# Substitutions in a minibinder against an Archangiaceae ester cyclase

The target was an ester cyclase from Archangiaceae.

Target sequence: MNAQQARELYERYLTRLYVQRDVESMTDFFAPDVVAQPLPAGLPEGVPGLKLMARVWLESFSDIRFTIHSFLYDQGLVAVRLAVTGVHTGSFMGIAPTGRRVEITDHPHFRLHNGKVVEIWDQLDMMSLLQQLGAIPPAVQAA

Starting binder sequence: SLREIVANPKTPSEVARAMVSLAYRYLRTGDEDAARRLARLLRGSRDPEVRFPASMFLSYFPPEQSPPERRRRVYDLIAS

A model of the two together, with the target as the first chain:
């Protein structure tokens, strides 16, 4: 697998899961025992845990779109910098729909083996998201 | 109001919202009352859909913005 093939795989994943909103497609992209880092407390390991997280996003946001700013691939390791946008049209983390459009930068890293993700590191900017939704105070700007 | 929801959440959605708000307060400030209230809400609801917001929030809260012991305590509460 080369860098272009890895990018096309990732774009297909984003399209099938988030644009086409097909949670079951995740079994085509992730190994069944994929290691998520972090794994949210209390979620099952592997694909079942990832599906639960995906359902939260899909139930809460519509019109999800992506812009890939950087895509690096070396010997099975992928590092991405992207912008994700969506509209808050469903309940998210107990927050009633606000109708607001949000934009978050994300930096997922993942390892591929035999065309499937076997480990993923992803720490979305949740604080910025919650601030944009009005759910927590704005960050105090550092001088 | 969010303050009223946190003090007396009445629906599963309000419980989820209260859990996130209390976790944020504890991780940022060390407010022990927030941790105690969070623990009570978690013991009162085992529904993953109610608990998932707090679990996801912890996973994405910046680690440098809270002492490791506060993160560990919230993790242990949610995982129990």

All structures and outcomes here were computed, and none was measured in an experiment.

## F52M and S55L

Given F52M and S55L, the binder was predicted to bind worse than the starting design, the initial reference. In its fourth helix, Phe52 had rested against target Leu43 and Leu52, while Ser55 had hydrogen-bonded to the backbone of target Ala41. The variant could not be placed reliably, and either substitution could have been responsible.

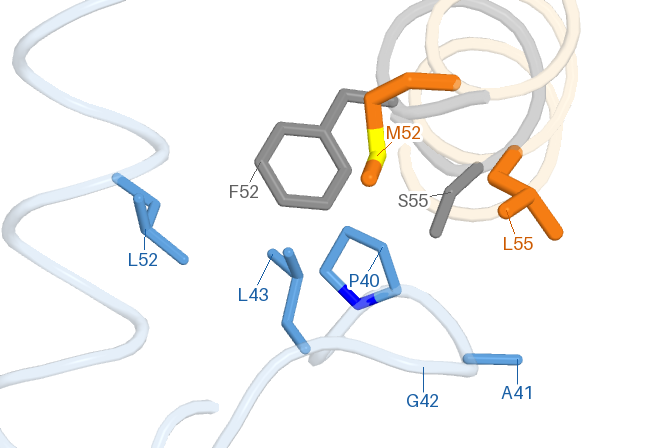
F52M and S55L near target Ala41, Leu43 and Leu52, with old side chains gray, new ones orange and target residues blue. These views use one predicted model apiece and draw its polar contacts as dashes; some don't hold up in repeat predictions, and the text doesn't count them.

## V20R and M56Y

Modeling suggested that, upon V20R and M56Y, the binder lost much of its affinity. Val20, in helix 2, had grazed target Met93 and Leu130; Met56, in helix 4, had nestled against target Val56, Trp57 and Met93. No dependable binding mode emerged, but added charge or bulk plausibly suited this nonpolar patch poorly.

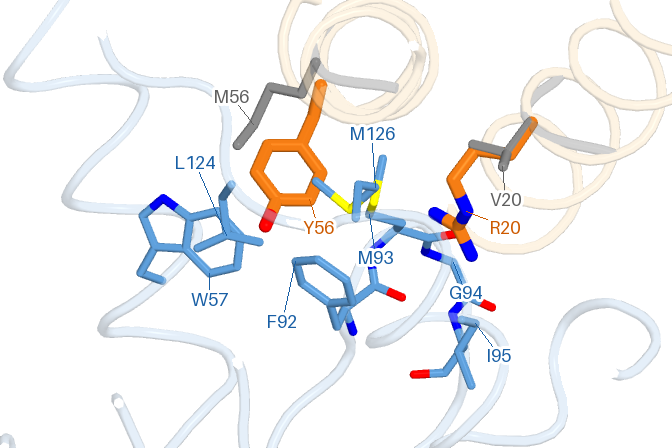
M56Y and V20R laid onto the reference pose, near target Trp57, Phe92 and Met93.

## R17Y and F61D

The binder with R17Y and F61D was a comparable predicted hit to the reference and was not kept. In helix 2, Tyr17 turned arginine's glancing contacts into packing against target Gly94, Ile95 and Ala135, with a hydrogen bond to the Ala135 backbone. However, Asp61 gave up most of phenylalanine's contact with target Met127, and binder Ser13 lost its hydrogen bond to target Gly94. Gains and losses may have cancelled.

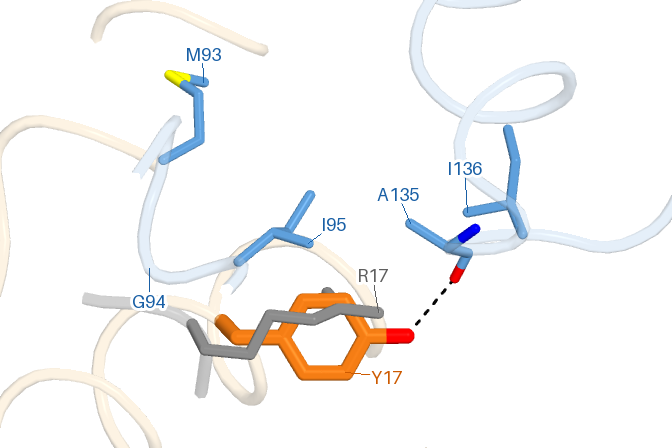
R17Y beside target Gly94, Ile95 and Ala135.

## S55L and A79V

Predicted affinity for the S55L and A79V variant went down, and its position on the target was uncertain. Ala79, in helix 5, had only brushed target Ala41. Leucine lacks the hydroxyl with which Ser55 had bonded to that residue's backbone, a plausible cause that this pair did not isolate.

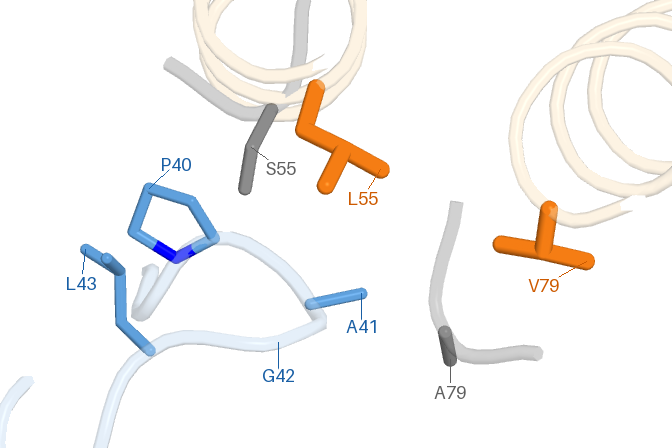
S55L and A79V near target Pro40 and Ala41.

## F57L

Carrying F57L, the binder was expected to attach less firmly. Phe57, in helix 4, had lain against target Met127 and Leu130. The variant gave no trustworthy pose, but leucine, although also hydrophobic, probably could not replace the ring's broad surface.

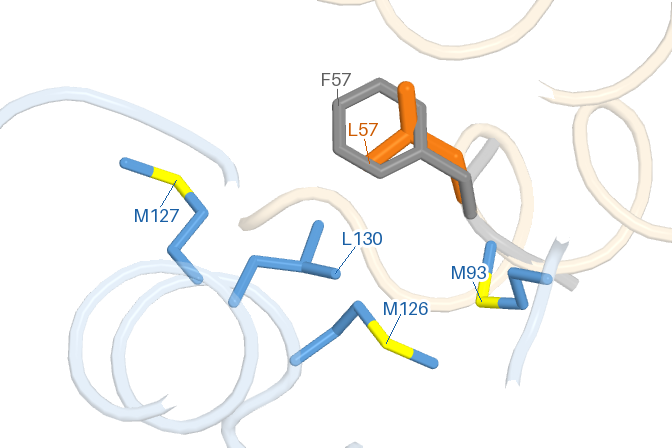
F57L beside target Met127 and Leu130.

## S21V

Given S21V, the binder was predicted to bind better, and this variant became the reference. Ser21, in helix 2, had made no lasting target contact, whereas valine lightly touched target Ala135 and Ile136. Elsewhere, binder Phe52 gained target Pro40 and binder Met56 gained target Met53 and Phe92, while binder Tyr75 left target Ala41. The small nonpolar group may have helped by subtly reseating the interface.

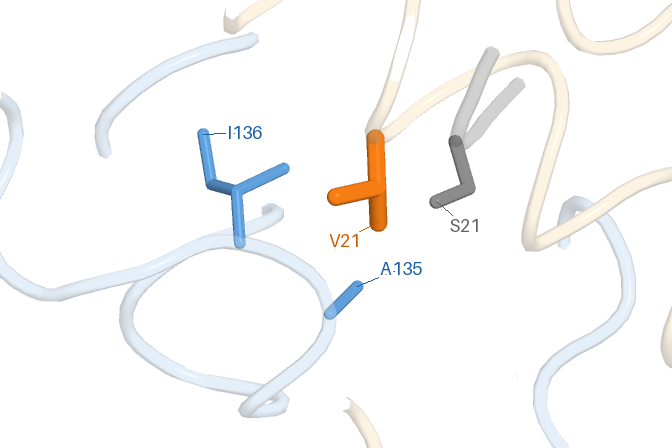
S21V beside target Ala135 and Ile136.

## Y60E and F61Y

Modeling suggested a large loss of affinity upon Y60E and F61Y, with no reliable placement. Tyr60, in helix 4, had contacted target Pro38, Met53, Gln123, Leu124 and Met126, and Phe61 in the following loop had met target Met127. A carboxylate in Tyr60's mostly nonpolar surroundings seemed the likelier problem, though the effects were not separated.

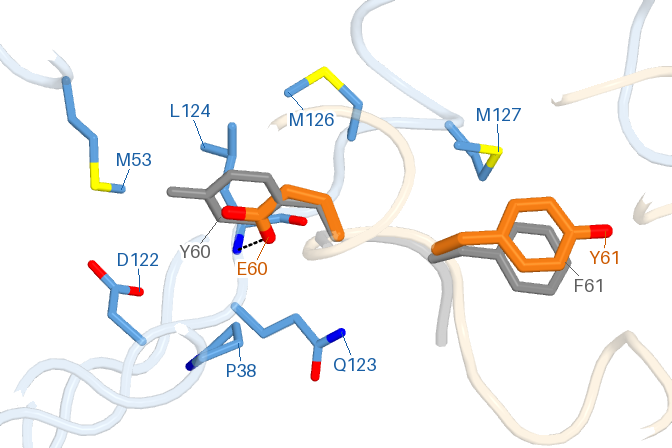
Y60E and F61Y near target Pro38, Gln123, Met126 and Met127.

## R17L

The binder with R17L was a far weaker predicted hit than the reference. Arg17 had leaned on target Ile95, a contact that would seem to suit leucine too. The variant's binding mode was unresolved, and the contacts did not explain the loss.

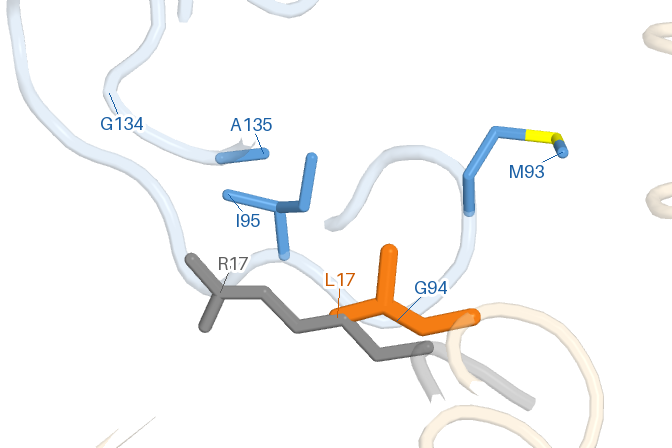
R17L near target Gly94 and Ile95.

## S13D and R17L

Predicted affinity for the S13D and R17L variant rose sharply, making it the new reference. In helix 2, Asp13 lay against target Gly94, replacing serine's hydrogen bond to that backbone. Leu17 covered target Gly94 and Ile95, and binder Met56 gained target Pro40. Since R17L alone had fared badly, S13D made the difference in this background, although its effect without Leu17 remained unknown.

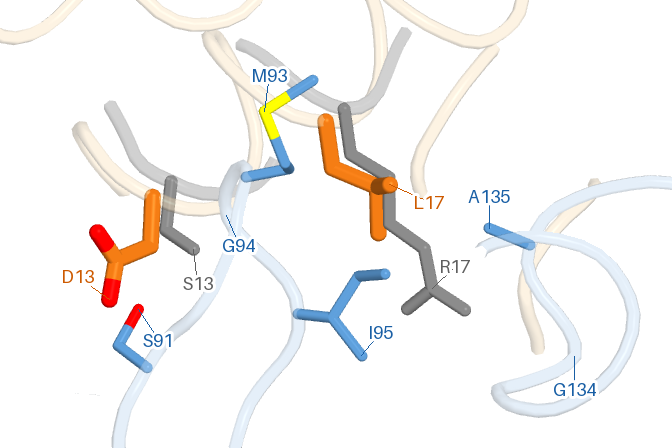
S13D and R17L near target Ser91, Gly94 and Ile95.

## F57L in the Asp13, Leu17 and Val21 background

Carrying F57L, this binder was expected to attach far less firmly, and it could not be positioned with confidence. Phe57 had still engaged target Met127 and Leu130, so the changes in helix 2 had apparently not made its ring dispensable.

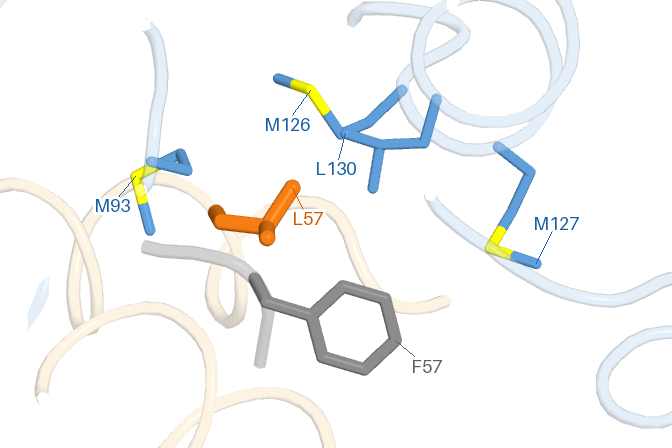
F57L near target Met126, Met127 and Leu130.

## Y75A

Given Y75A, the binder was predicted to bind better, and the substitution joined the reference. Neither tyrosine nor alanine at this helix 5 position was in steady contact with the target, so the contacts left the gain unexplained.

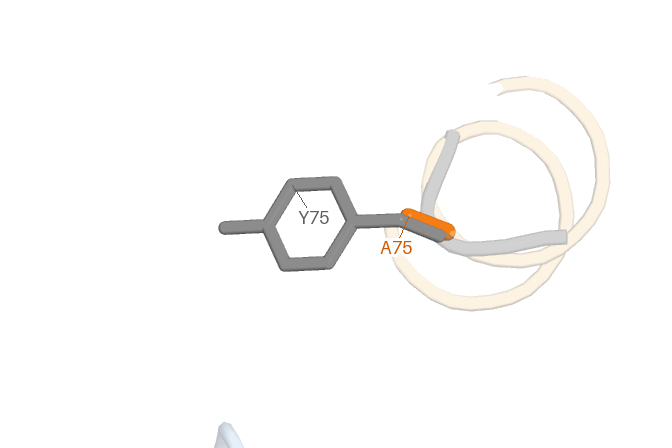
Y75A, with no target residue close enough to be drawn.

## D13Q and F57Q

Modeling suggested that D13Q and F57Q together cost the binder much of its affinity, leaving its pose uncertain. In the current reference, Asp13 hydrogen-bonded to target Ser91 and touched Gly94. Replacing Phe57 with a polar amide beside target Met127 and Leu130 was the likelier cause, given the results with leucine there.

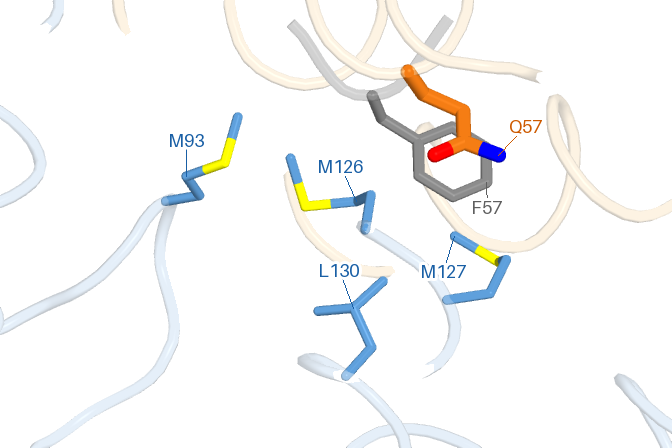
F57Q beside target Met127 and Leu130.

## D13Q

The binder with D13Q alone was a comparable predicted hit, and the reference kept Asp13. Glutamine retained contact with target Gly94 but lost the hydrogen bond to Ser91. Neither that bond nor the negative charge appeared essential, which pointed to F57Q as the source of the preceding loss.

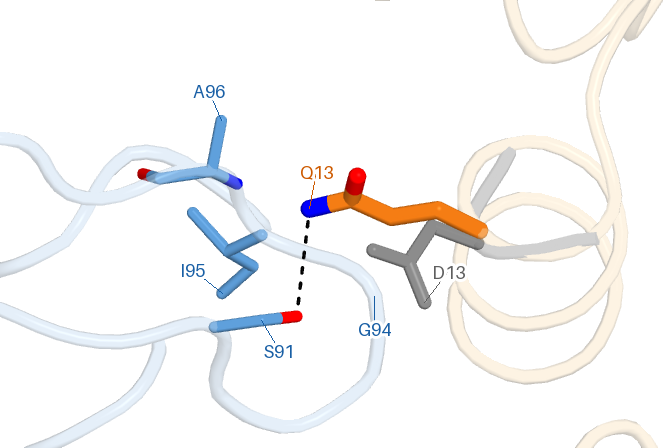
D13Q near target Ser91 and Gly94.

## S55F

Predicted affinity for the S55F variant fell steeply. Phenylalanine pressed against target Ala41 but could not reproduce serine's hydrogen bond to its backbone. An exposed loop backbone offers polar partners, and this one seemed to prefer a small hydroxyl to a larger hydrophobic group.

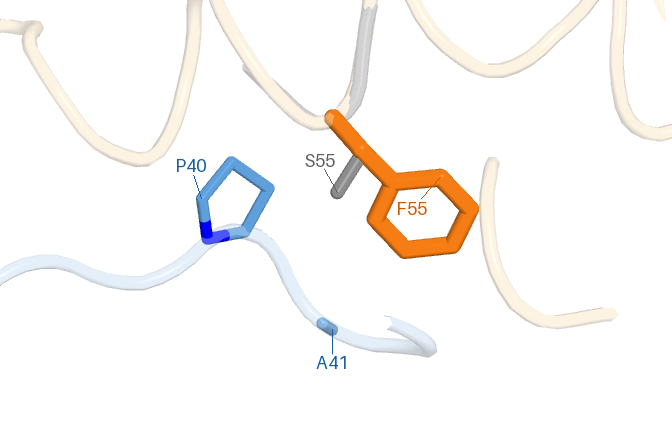
S55F beside target Pro40 and Ala41.

## Y60L

Carrying Y60L, the binder was expected to attach much less firmly. Leu60 kept target Pro38 and Met126, and its backbone still hydrogen-bonded to target Gln123, but packing against target Met53, Gln123 and Leu124 disappeared. Binder Met56 also lost target Met53 and Phe92, and binder Tyr24 lost target Pro137. Tyrosine's reach probably both filled this site and steadied other contacts.

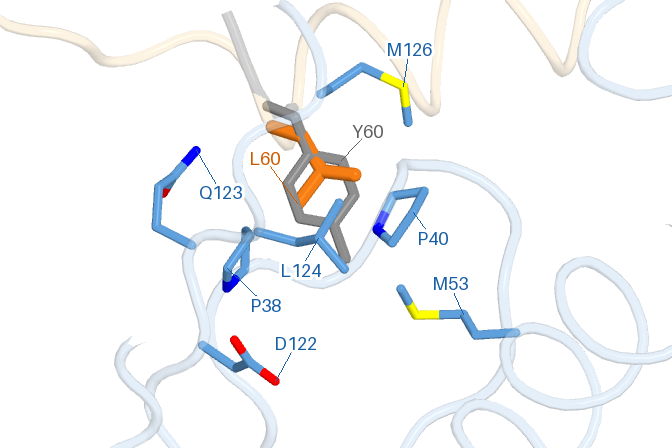
Y60L among target Pro38, Met53, Gln123, Leu124 and Met126.

## L2Y and F52T

Given L2Y and F52T, the binder was predicted to bind far worse, with no credible docked arrangement. Leu2, in helix 1, had met target Ala135, and Phe52 had covered target Pro40 and Leu43. Threonine may have been too small and polar for that loop, but L2Y could also have contributed.

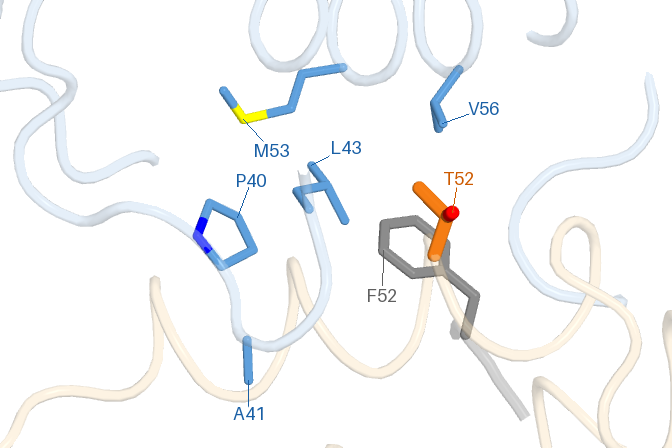
F52T near target Pro40 and Leu43.

## L17E

Modeling suggested that the binder roughly retained its affinity upon L17E, and Leu17 stayed in the reference. Glutamate lay against target Gly94 and Ile95 as leucine had, perhaps using its methylene groups while its charge faced solvent.

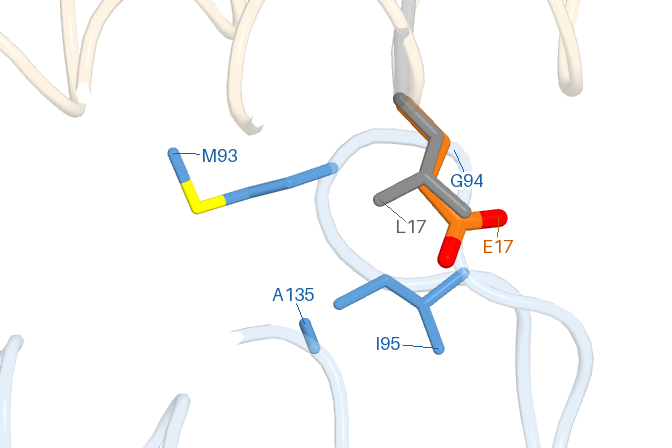
L17E beside target Gly94 and Ile95.

## P62I

The binder with P62I was a much weaker predicted hit. Pro62, in the loop after helix 4, had sat against target Met127, whereas isoleucine only skimmed target Gln123. Proline's ring may have supplied both a contact and a useful restraint on the loop.

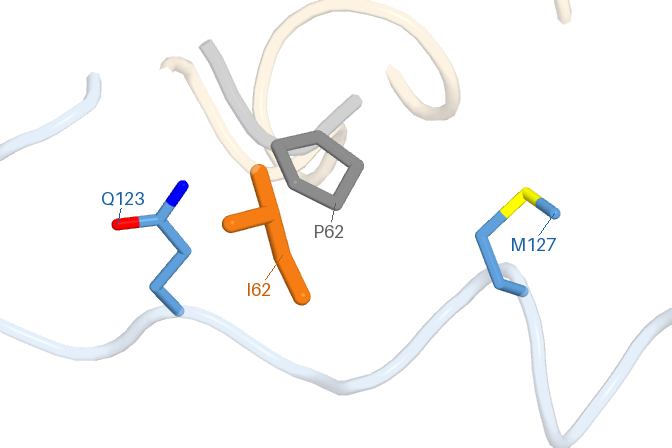
P62I near target Gln123 and Met127.

## P53F

Predicted affinity for the P53F variant went down. In helix 4, Phe53 kept proline's contact with target Met93 and added target Val56, which binder Phe52 also reached. However, binder Leu17, Phe52 and Met56 lost target Ile95, Pro40 and Phe92, respectively. The larger ring seemed to gain local contact at the expense of the wider fit.

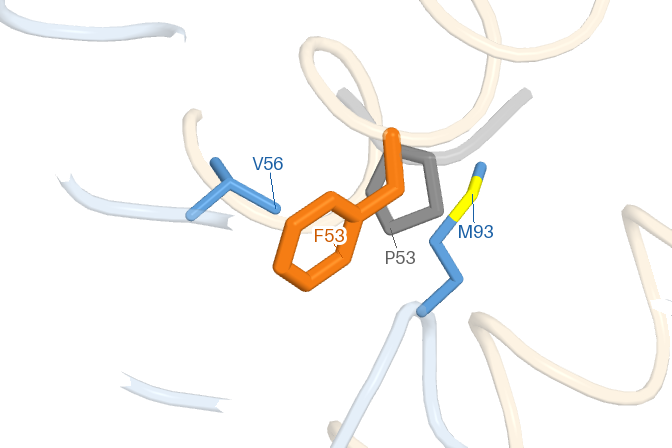
P53F beside target Val56 and Met93.

## The final design and the target's preferences

The best design carried S13D, R17L, S21V and Y75A. It ranked far above the start in predicted binding, with a confidently modeled interface.

Final sequence: SLREIVANPKTPDEVALAMVVLAYRYLRTGDEDAARRLARLLRGSRDPEVRFPASMFLSYFPPEQSPPERRRRVADLIAS

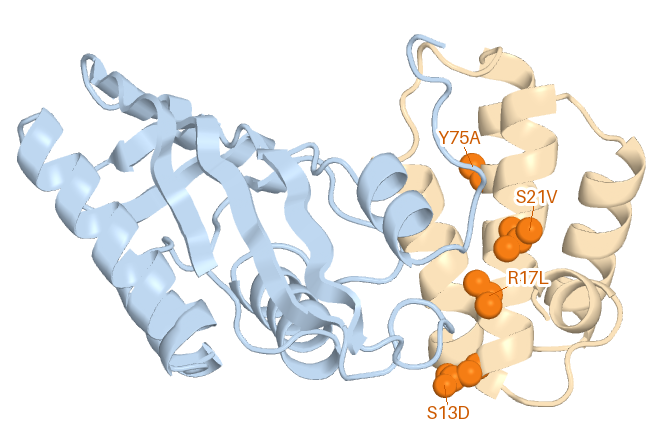
The final complex, with the target pale blue, the binder pale orange and side chains that differ from the start as orange spheres.

The predictions favored a largely hydrophobic interface centered on binder helix 4. Met56 lay amid target methionines and aromatic residues, while Phe57 and Tyr60 supplied rings that leucine could not replace. Phe52 covered target Pro40 and Leu43, though it, like Met56, was changed only in pairs. Binder Tyr24 and Phe61 added contact with target Met127. Compact side chains were preferred nearby: Ser55, with its hydroxyl for the target Ala41 backbone, and prolines at binder positions 53 and 62.

Elsewhere in the binder, the predictions favored valine at 21 and alanine at 75. Positions 13 and 17 were best judged together: Leu17 fared well with aspartate or glutamine at 13 but poorly with serine, and glutamate at 17 was tolerated alongside Asp13. The changes to avoid, by these predictions, were shrinking the aromatic residues of helix 4 or making them strongly polar, adding bulk at 53 or 55, and exchanging Pro62 for isoleucine.